The starting design is an 88-residue minibinder that rests its third and fourth helices against a bacterial target, the hybrid cluster protein-associated redox disulfide domain-containing protein.

Target sequence: MITGNMSLLDIVAKYPKTEEVFHEYDAILGKCLLCTNLFDSIEDIVKEYKLNSDELLQNLNKNIS

Starting binder: MSARERLEKLEKASREFERAVARGATKEQLLNILRQLRDISNNEKVKATIQRIIEKLKKGEYESLSVVVSLIELLIAYLFKEIYKALQ

In silico complex, binder last:
Amino acid sequence: MITGNMSLLDIVAKYPKTEEVFHEYDAILGKCLLCTNLFDSIEDIVKEYKLNSDELLQNLNKNIS
Amino acid sequence: MSARERLEKLEKASREFERAVARGATKEQLLNILRQLRDISNNEKVKATIQRIIEKLKKGEYESLSVVVSLIELLIAYLFKEIYKALQ
């Protein structure tokens, strides 16, 4: 289960399919999250880019099964 | 270790990684690359994360080595960026 304290790298290392979720956000934000924020937590990028935390976590957790 | 020394080591590790991939990278080659990347970083969170990847690879917990190759590509790109910021 993916939580807000996990880094982007931890998430994709454990659940490789989640890379696709980050790519979707990359298109919206106009930057590469895995390039720029690889070791930042979900909480960190939510604050930095003003994302919806619950929505992001839900989208990520849909890809872990 | 200075930023210049880290850059030199990262360039060497990156070339070793590329050669390994070109020949069909083995588990042991990828472990060796990961250990080098861990040692290059000055950030304890980064080192700990790389160590967890090393442990999972040793246990055979990745579905394929191509997953590990992709993770190493991400790590190398991140470390270049980290080091270039330190050089400015």
């Amino acid at each position: 289960m993916i939580t807000g304290n996990m880094s982007l790298l931890d998430i994709v290392a454990k659940y490789p399919k989640t890379e696709e979720v980050f790519h979707e956000y990359d298109a919206i934000l106009g930057k590469c999250l895995l390039c720029t924020n690889l070791f930042d937590s979900i909480e960190d990028i939510v604050k930095e880019y003003k994302l919806n935390s619950d929505e992001l976590l839900q989208n990520l957790n849909k890809n872990i099964s | 270790m200075s930023a210049r020394e880290r850059l030199e080591k990262l360039e060497k590790a990156s070339r070793e990684f590329e050669r390994a991939v070109a020949r069909g990278a083995t588990k042991e080659q990828l472990l060796n690359i990961l250990r080098q990347l861990r040692d290059i970083s000055n950030n304890e969170k980064v080192k700990a994360t790389i160590q967890r990847i090393i442990e999972k690879l040793k246990k055979g917990e990745y579905e394929s080595l191509s997953v590990v190759v992709s993770l190493i590509e991400l790590l190398i790109a991140y470390l270049f960026k980290e080091i270039y910021k330190a050089l400015q």

From helix 3, Val46 and Thr49 lie against Phe39 in a target loop, and Lys45 hydrogen-bonds to that residue's backbone. Thr49 also meets target Leu9, while Arg52 forms a salt bridge with target Asp10. Along helix 4, Val67 meets the target's Pro16, Leu71 its Val12 and Ala13, Leu74 its Leu38, Leu75 its Leu9 and Phe39, and Tyr78 its Leu38 and Phe39.

Each step mutates the best design so far, the parent, and is compared with it. All structures and binding effects here are computed, not measured, and may be mistaken.

Does glycine in place of Lys56 leave binding intact? Yes, predicted binding is essentially untouched. This helix 3 lysine only grazes target Lys14, and glycine makes no lasting contact, so there seems little to lose. Binder Leu75 also slips off target Leu9 without evident cost. The parent stays.

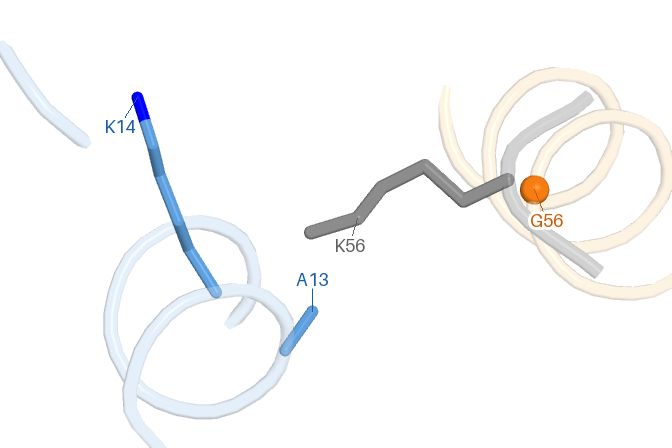
Glycine (orange) in place of binder Lys56 (gray), with target Ala13 and Lys14 in blue. Only one of the repeated predictions is pictured each time, with dashes for its possible hydrogen bonds; a bond that most other predictions lack is treated as absent in the text.

Will the target be bound less tightly with asparagine in place of Lys81? No, it is predicted to be bound far more tightly. Both side chains merely brush target Cys35 and Thr36 from helix 4. Elsewhere, binder Leu74 gains target Leu34, while Arg52 loses its bridge to target Asp10 and Leu75 leaves target Leu9. These mixed shifts do not readily explain so large a gain, though the site may prefer an uncharged residue. This variant becomes the parent.

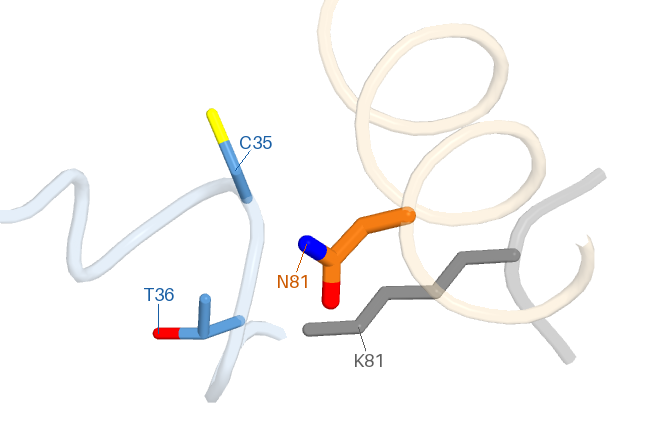
Asparagine in place of binder Lys81, with target Cys35 and Thr36.

Does valine in place of Leu74 weaken or strengthen the association? It weakens the modelled association. From the middle of helix 4, leucine spans target Leu34 and Leu38, whereas valine, a carbon shorter, reaches only Leu38. A new hydrogen bond from binder Asn81 to the backbone of target Cys35 apparently cannot repay the lost hydrophobic contact. We keep Leu74.

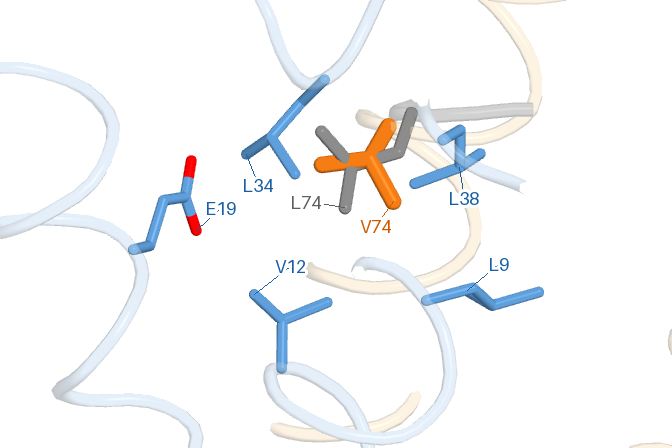
Valine in place of binder Leu74, with target Leu9, Val12, Glu19, Leu34 and Leu38.

Is binding preserved with proline in place of Leu71? No, predicted binding is severely impaired. In the parent, this leucine sits against target Ala13; with proline, the binder cannot be placed on the target with any confidence. Proline lacks the backbone hydrogen that a helix needs for its hydrogen bonds, so it probably distorts helix 4 as well as removing a contact. Leu71 remains.

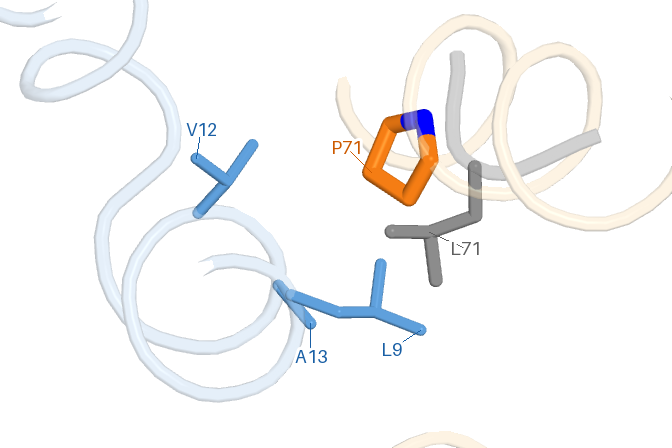
Proline in place of binder Leu71, with target Leu9, Val12 and Ala13.

Will the target be held more loosely with arginine in place of Ser70? No, the prediction is a tighter hold. Serine has no stable partner on the target, but the long, positive arginine reaches from helix 4 to form a salt bridge with target Glu19. The bridge between binder Arg52 and target Asp10 also returns. Pairing these charges plausibly accounts for the gain, and Arg70 is carried forward.

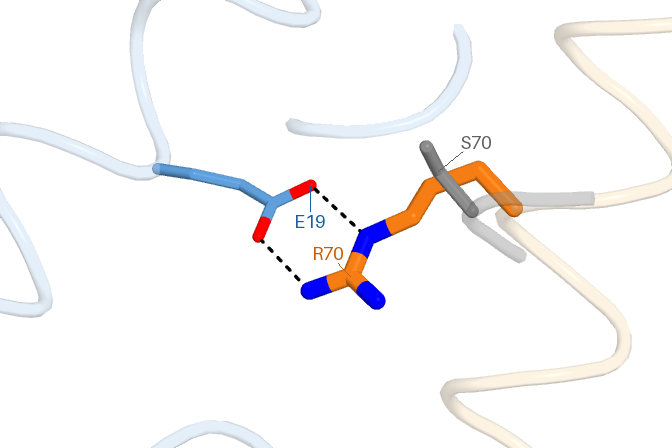
Arginine in place of binder Ser70, with target Glu19.

Does aspartate in place of Asn81 strengthen the association or weaken it? It is predicted to weaken it. Asparagine's light touch on target Cys35 and Thr36 gives way to no persistent contact. The two side chains are nearly the same size, which points to the negative charge as the likely trouble. Since lysine also fares worse here, neither charge seems welcome, and Asn81 stays.

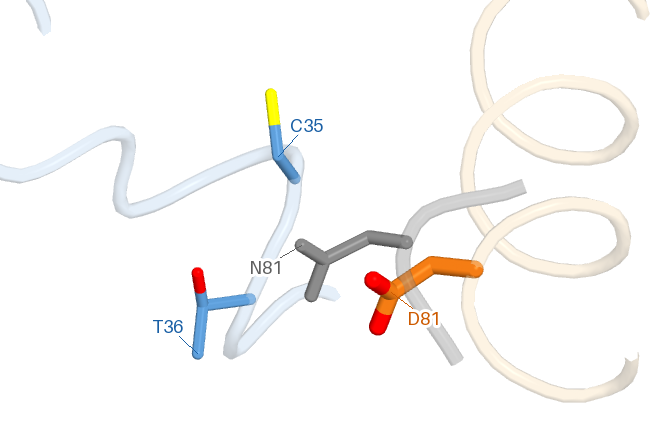
Aspartate in place of binder Asn81, with target Cys35 and Thr36.

Do threonine in place of Arg52 and lysine in place of Ile76 leave binding intact? No, together they impair computed binding. Threonine, short and neutral, cannot keep the salt bridge from helix 3 to target Asp10. Position 76 on helix 4 engages the target in neither form, although a charge replacing isoleucine could disturb the binder's own packing. We cannot divide the blame, and neither mutation is kept.

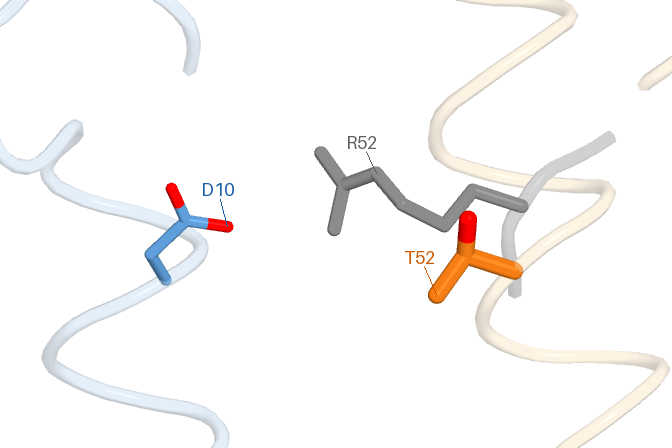
Threonine in place of binder Arg52, with target Asp10.

Will the target be bound less tightly with isoleucine in place of Leu75? No, much tighter binding is expected. In the parent, this helix 4 leucine lies against target Phe39, while isoleucine settles against target Leu9. The two have the same atoms, but isoleucine branches nearer the backbone, which may fit this hydrophobic patch better. Ile75 joins the parent.

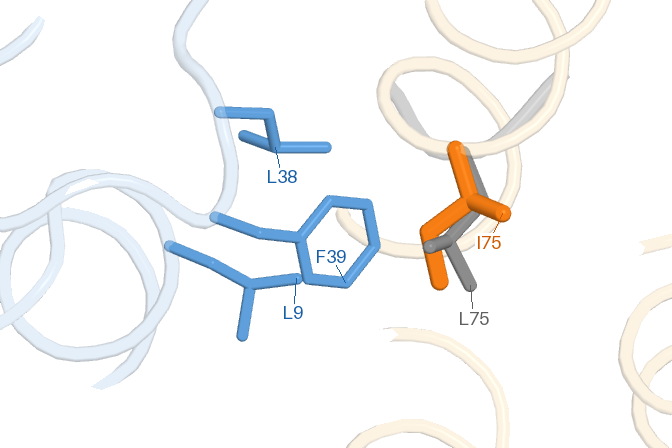
Isoleucine in place of binder Leu75, with target Leu9, Leu38 and Phe39.

Is the association weaker or stronger with phenylalanine in place of Leu74? Weaker, by prediction. The ring keeps leucine's contacts with target Leu34 and Leu38 and adds Val12 and Glu19, so touching more of the target is no guarantee of a better fit. Perhaps it crowds the site or intrudes on Glu19, the partner of binder Arg70. With both a smaller and a larger residue falling short, Leu74 stays.

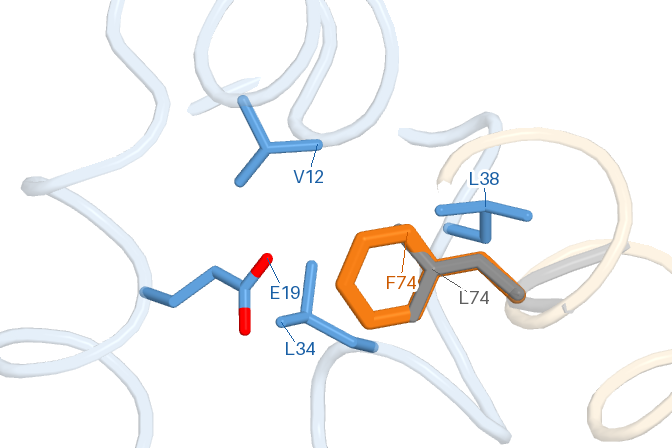
Phenylalanine in place of binder Leu74, with target Val12, Glu19, Leu34 and Leu38.

Does binding hold up with tyrosine in place of Thr49 and lysine in place of Arg70? No, modelled binding falls sharply. Tyrosine retains threonine's contacts with target Leu9 and Phe39, and also presses against and hydrogen-bonds to target Ser7. Lysine still bridges to target Glu19. The visible loss is between binder Ile53 and target Leu9, hinting that the bulky ring shifts helix 3. Still, the contacts hardly explain so steep a drop, and neither mutation is tested alone. The parent is unchanged.

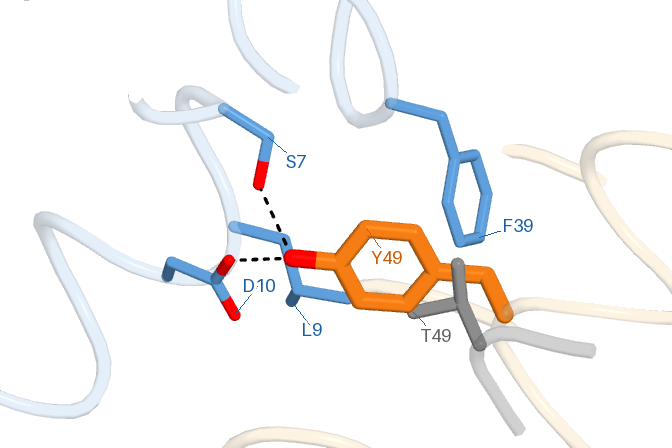
Tyrosine in place of binder Thr49, with target Ser7, Leu9, Asp10 and Phe39.

Will the target be held less tightly with arginine in place of Asn81? Yes, the computed hold is looser. Arginine lies against target Cys35 and Thr36, which asparagine only skims, yet the closer contact brings no advantage. Lysine, aspartate and arginine all trail asparagine, supporting the inference that charge is unfavorable beside these neutral target residues. We retain Asn81.

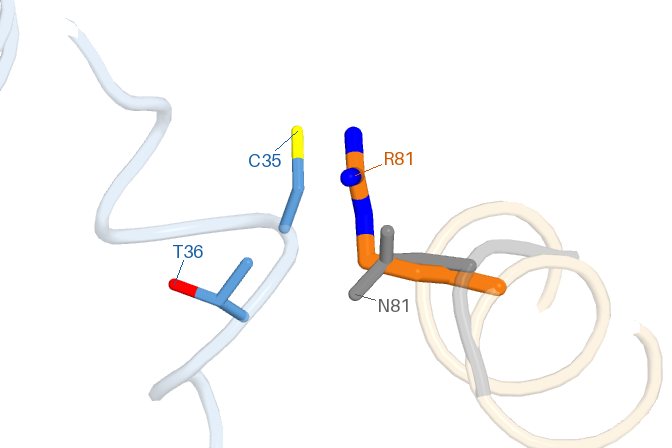
Arginine in place of binder Asn81, with target Cys35 and Thr36.

Do valine in place of Ile53 and lysine in place of Glu82 weaken or strengthen the association? They strengthen the predicted association. On helix 4, glutamate has no regular partner on the target, whereas lysine can donate a hydrogen bond to the backbone of target Thr36. On helix 3, the smaller valine nearly lets go of target Leu9. Nearby, binder Ile50 comes against target Phe39, while Lys45 stops leaning on that ring and Thr49 leaves target Leu9. The new bond, the repacking or both could be responsible, and both mutations pass into the parent.

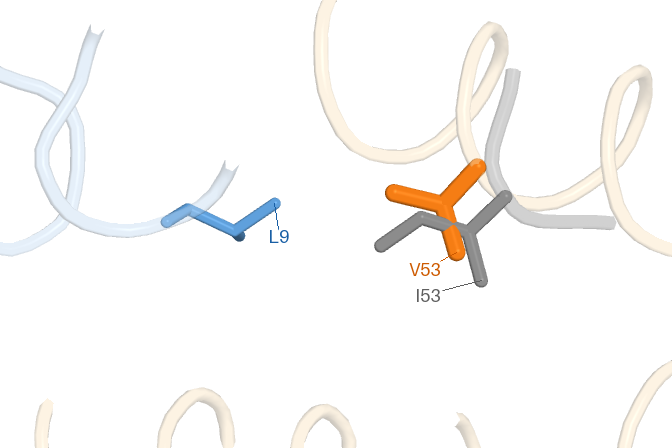
Valine in place of binder Ile53, with target Leu9.

Do arginine in place of Val46 and asparagine in place of Arg70 leave binding intact? No, they are predicted to impair it. Arginine at 46 still meets target Phe39, but asparagine at 70 offers target Glu19 a hydrogen bond instead of a salt bridge. Binder Lys82 loses its bond to target Thr36, although Thr49 regains target Leu9. The diminished polar contacts are a plausible cause, as is a charge beside the hydrophobic patch. Both mutations are left behind.

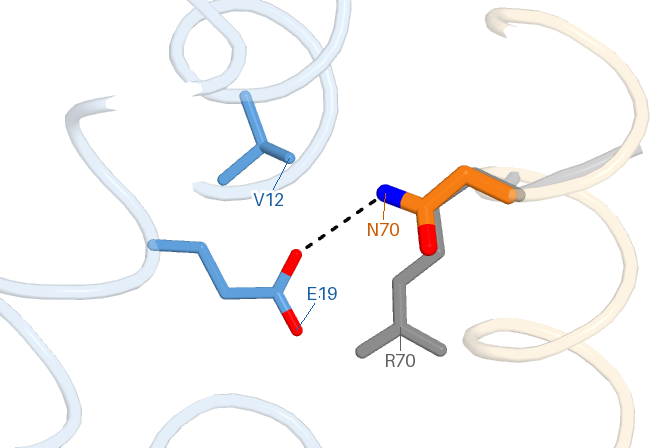
Asparagine in place of binder Arg70, with target Val12 and Glu19.

Will the target be bound less tightly with arginine in place of Glu11 and methionine in place of Ile75? No, about equally tightly in the prediction. Position 11, on helix 1, has no sustained contact with the target either way. In the present parent, Ile75 touches both target Leu9 and Phe39, and methionine keeps only Leu9. A flexible hydrophobic chain that reaches Leu9 may be enough, unless the two mutations offset each other. The parent stands.

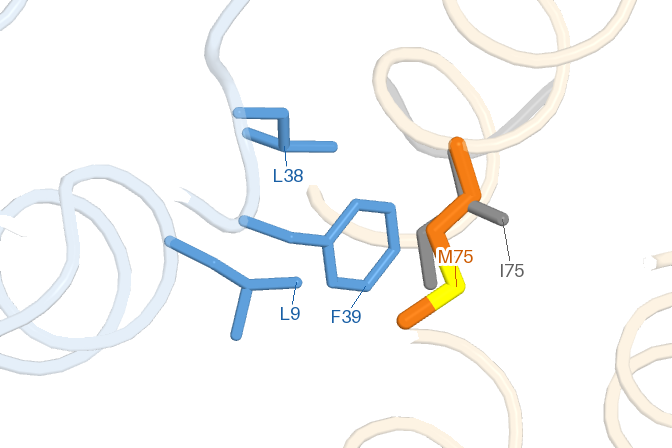
Methionine in place of binder Ile75, with target Leu9, Leu38 and Phe39.

Is the association strengthened or weakened by valine in place of Tyr78 and histidine in place of Lys82? It is computed to be weakened. Tyrosine covers target Thr36, Leu38 and Phe39; valine keeps the last two and trades Thr36 for Cys35. Histidine gives up lysine's backbone hydrogen bond, so both positions release Thr36. Binder Leu74 also loses target Leu34. New contacts from binder Val53 to target Leu9 and binder Tyr62 to target Ala13 seemingly fail to compensate. Either mutation could be at fault, and neither is retained.

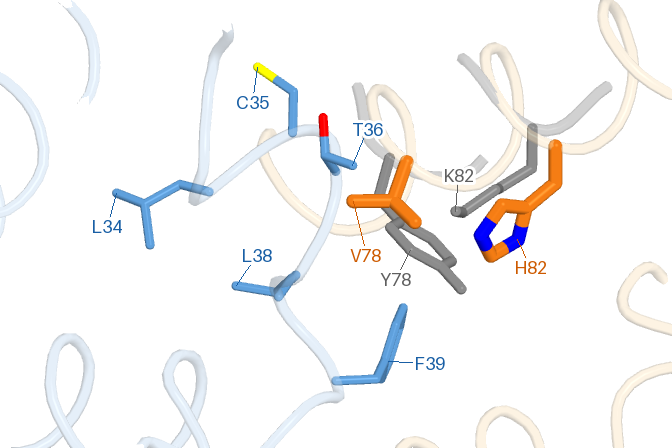
Valine in place of binder Tyr78 and histidine in place of Lys82, with target Leu34, Cys35, Thr36, Leu38 and Phe39.

Does histidine in place of Val67 leave binding intact? No, predicted binding suffers. Early in helix 4, valine rests on target Ala13. Histidine keeps that contact, hydrogen-bonds to the same residue's backbone and reaches target Pro16, but binder Ile75 loses target Leu9. The larger, more polar ring may win its local contacts at the expense of packing farther along the helix. Val67 stays.

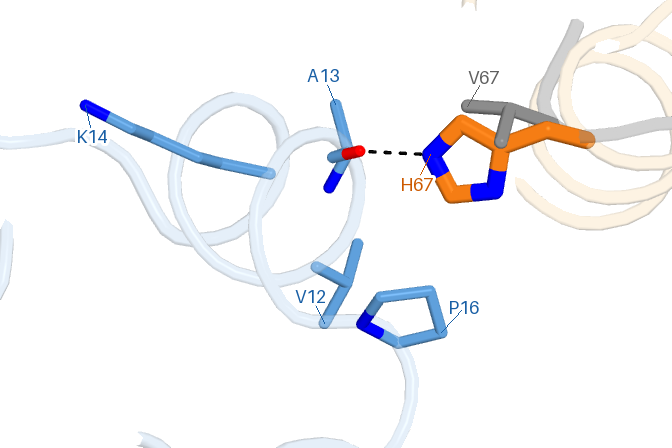
Histidine in place of binder Val67, with target Val12, Ala13, Lys14 and Pro16.

The best design of the series is therefore the parent carrying Val53, Arg70, Ile75, Asn81 and Lys82. It is predicted to bind far better than the start, and its interface is modelled with confidence.

Final binder: MSARERLEKLEKASREFERAVARGATKEQLLNILRQLRDISNNEKVKATIQRVIEKLKKGEYESLSVVVRLIELIIAYLFNKIYKALQ

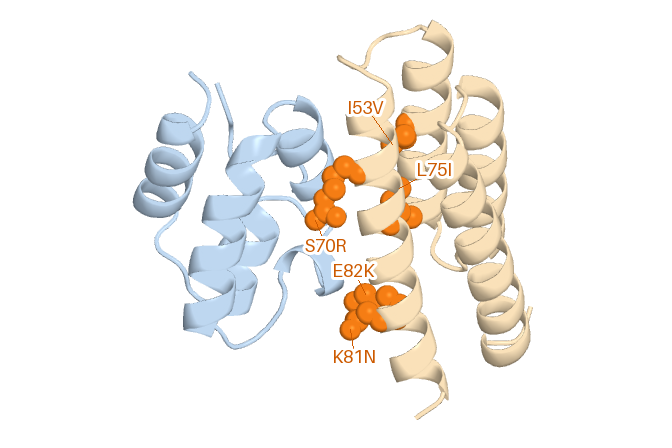
The final complex, with the target in pale blue, the binder in pale orange and the side chains that differ from the start as orange spheres.

So what does this target want from a binder? The predictions favor well-fitted hydrophobic side chains at the center. On helix 3, Val46, Thr49 and Ile50 gather around target Phe39. On helix 4, a compact Val67 meets the target's Ala13, Leu71 its Leu9 and Ala13, a medium-sized Leu74 its Leu34 and Leu38, Ile75 its Leu9 and Phe39, and the aromatic Tyr78 its Thr36, Leu38 and Phe39. At 75, isoleucine is preferred to leucine, and methionine may also serve.

Around that center, the favored design uses long, positive side chains: Arg70 for target Glu19, Lys45 for target Asp40 and Asp44, and Lys82 for the backbone of target Thr36. Position 81 does best with neutral asparagine. Binder Arg52 is retained, but its bridge to target Asp10 comes and goes and is absent from the final interface.

The predictions disfavor proline at 71, charge at 81, valine or phenylalanine at 74, and histidine at 67. Paired mutations add less certain warnings against arginine at 46, tyrosine at 49, lysine at 76, and replacing Arg52, Arg70, Tyr78 or Lys82. Against this target, they reward a side chain that fits over one that simply touches more.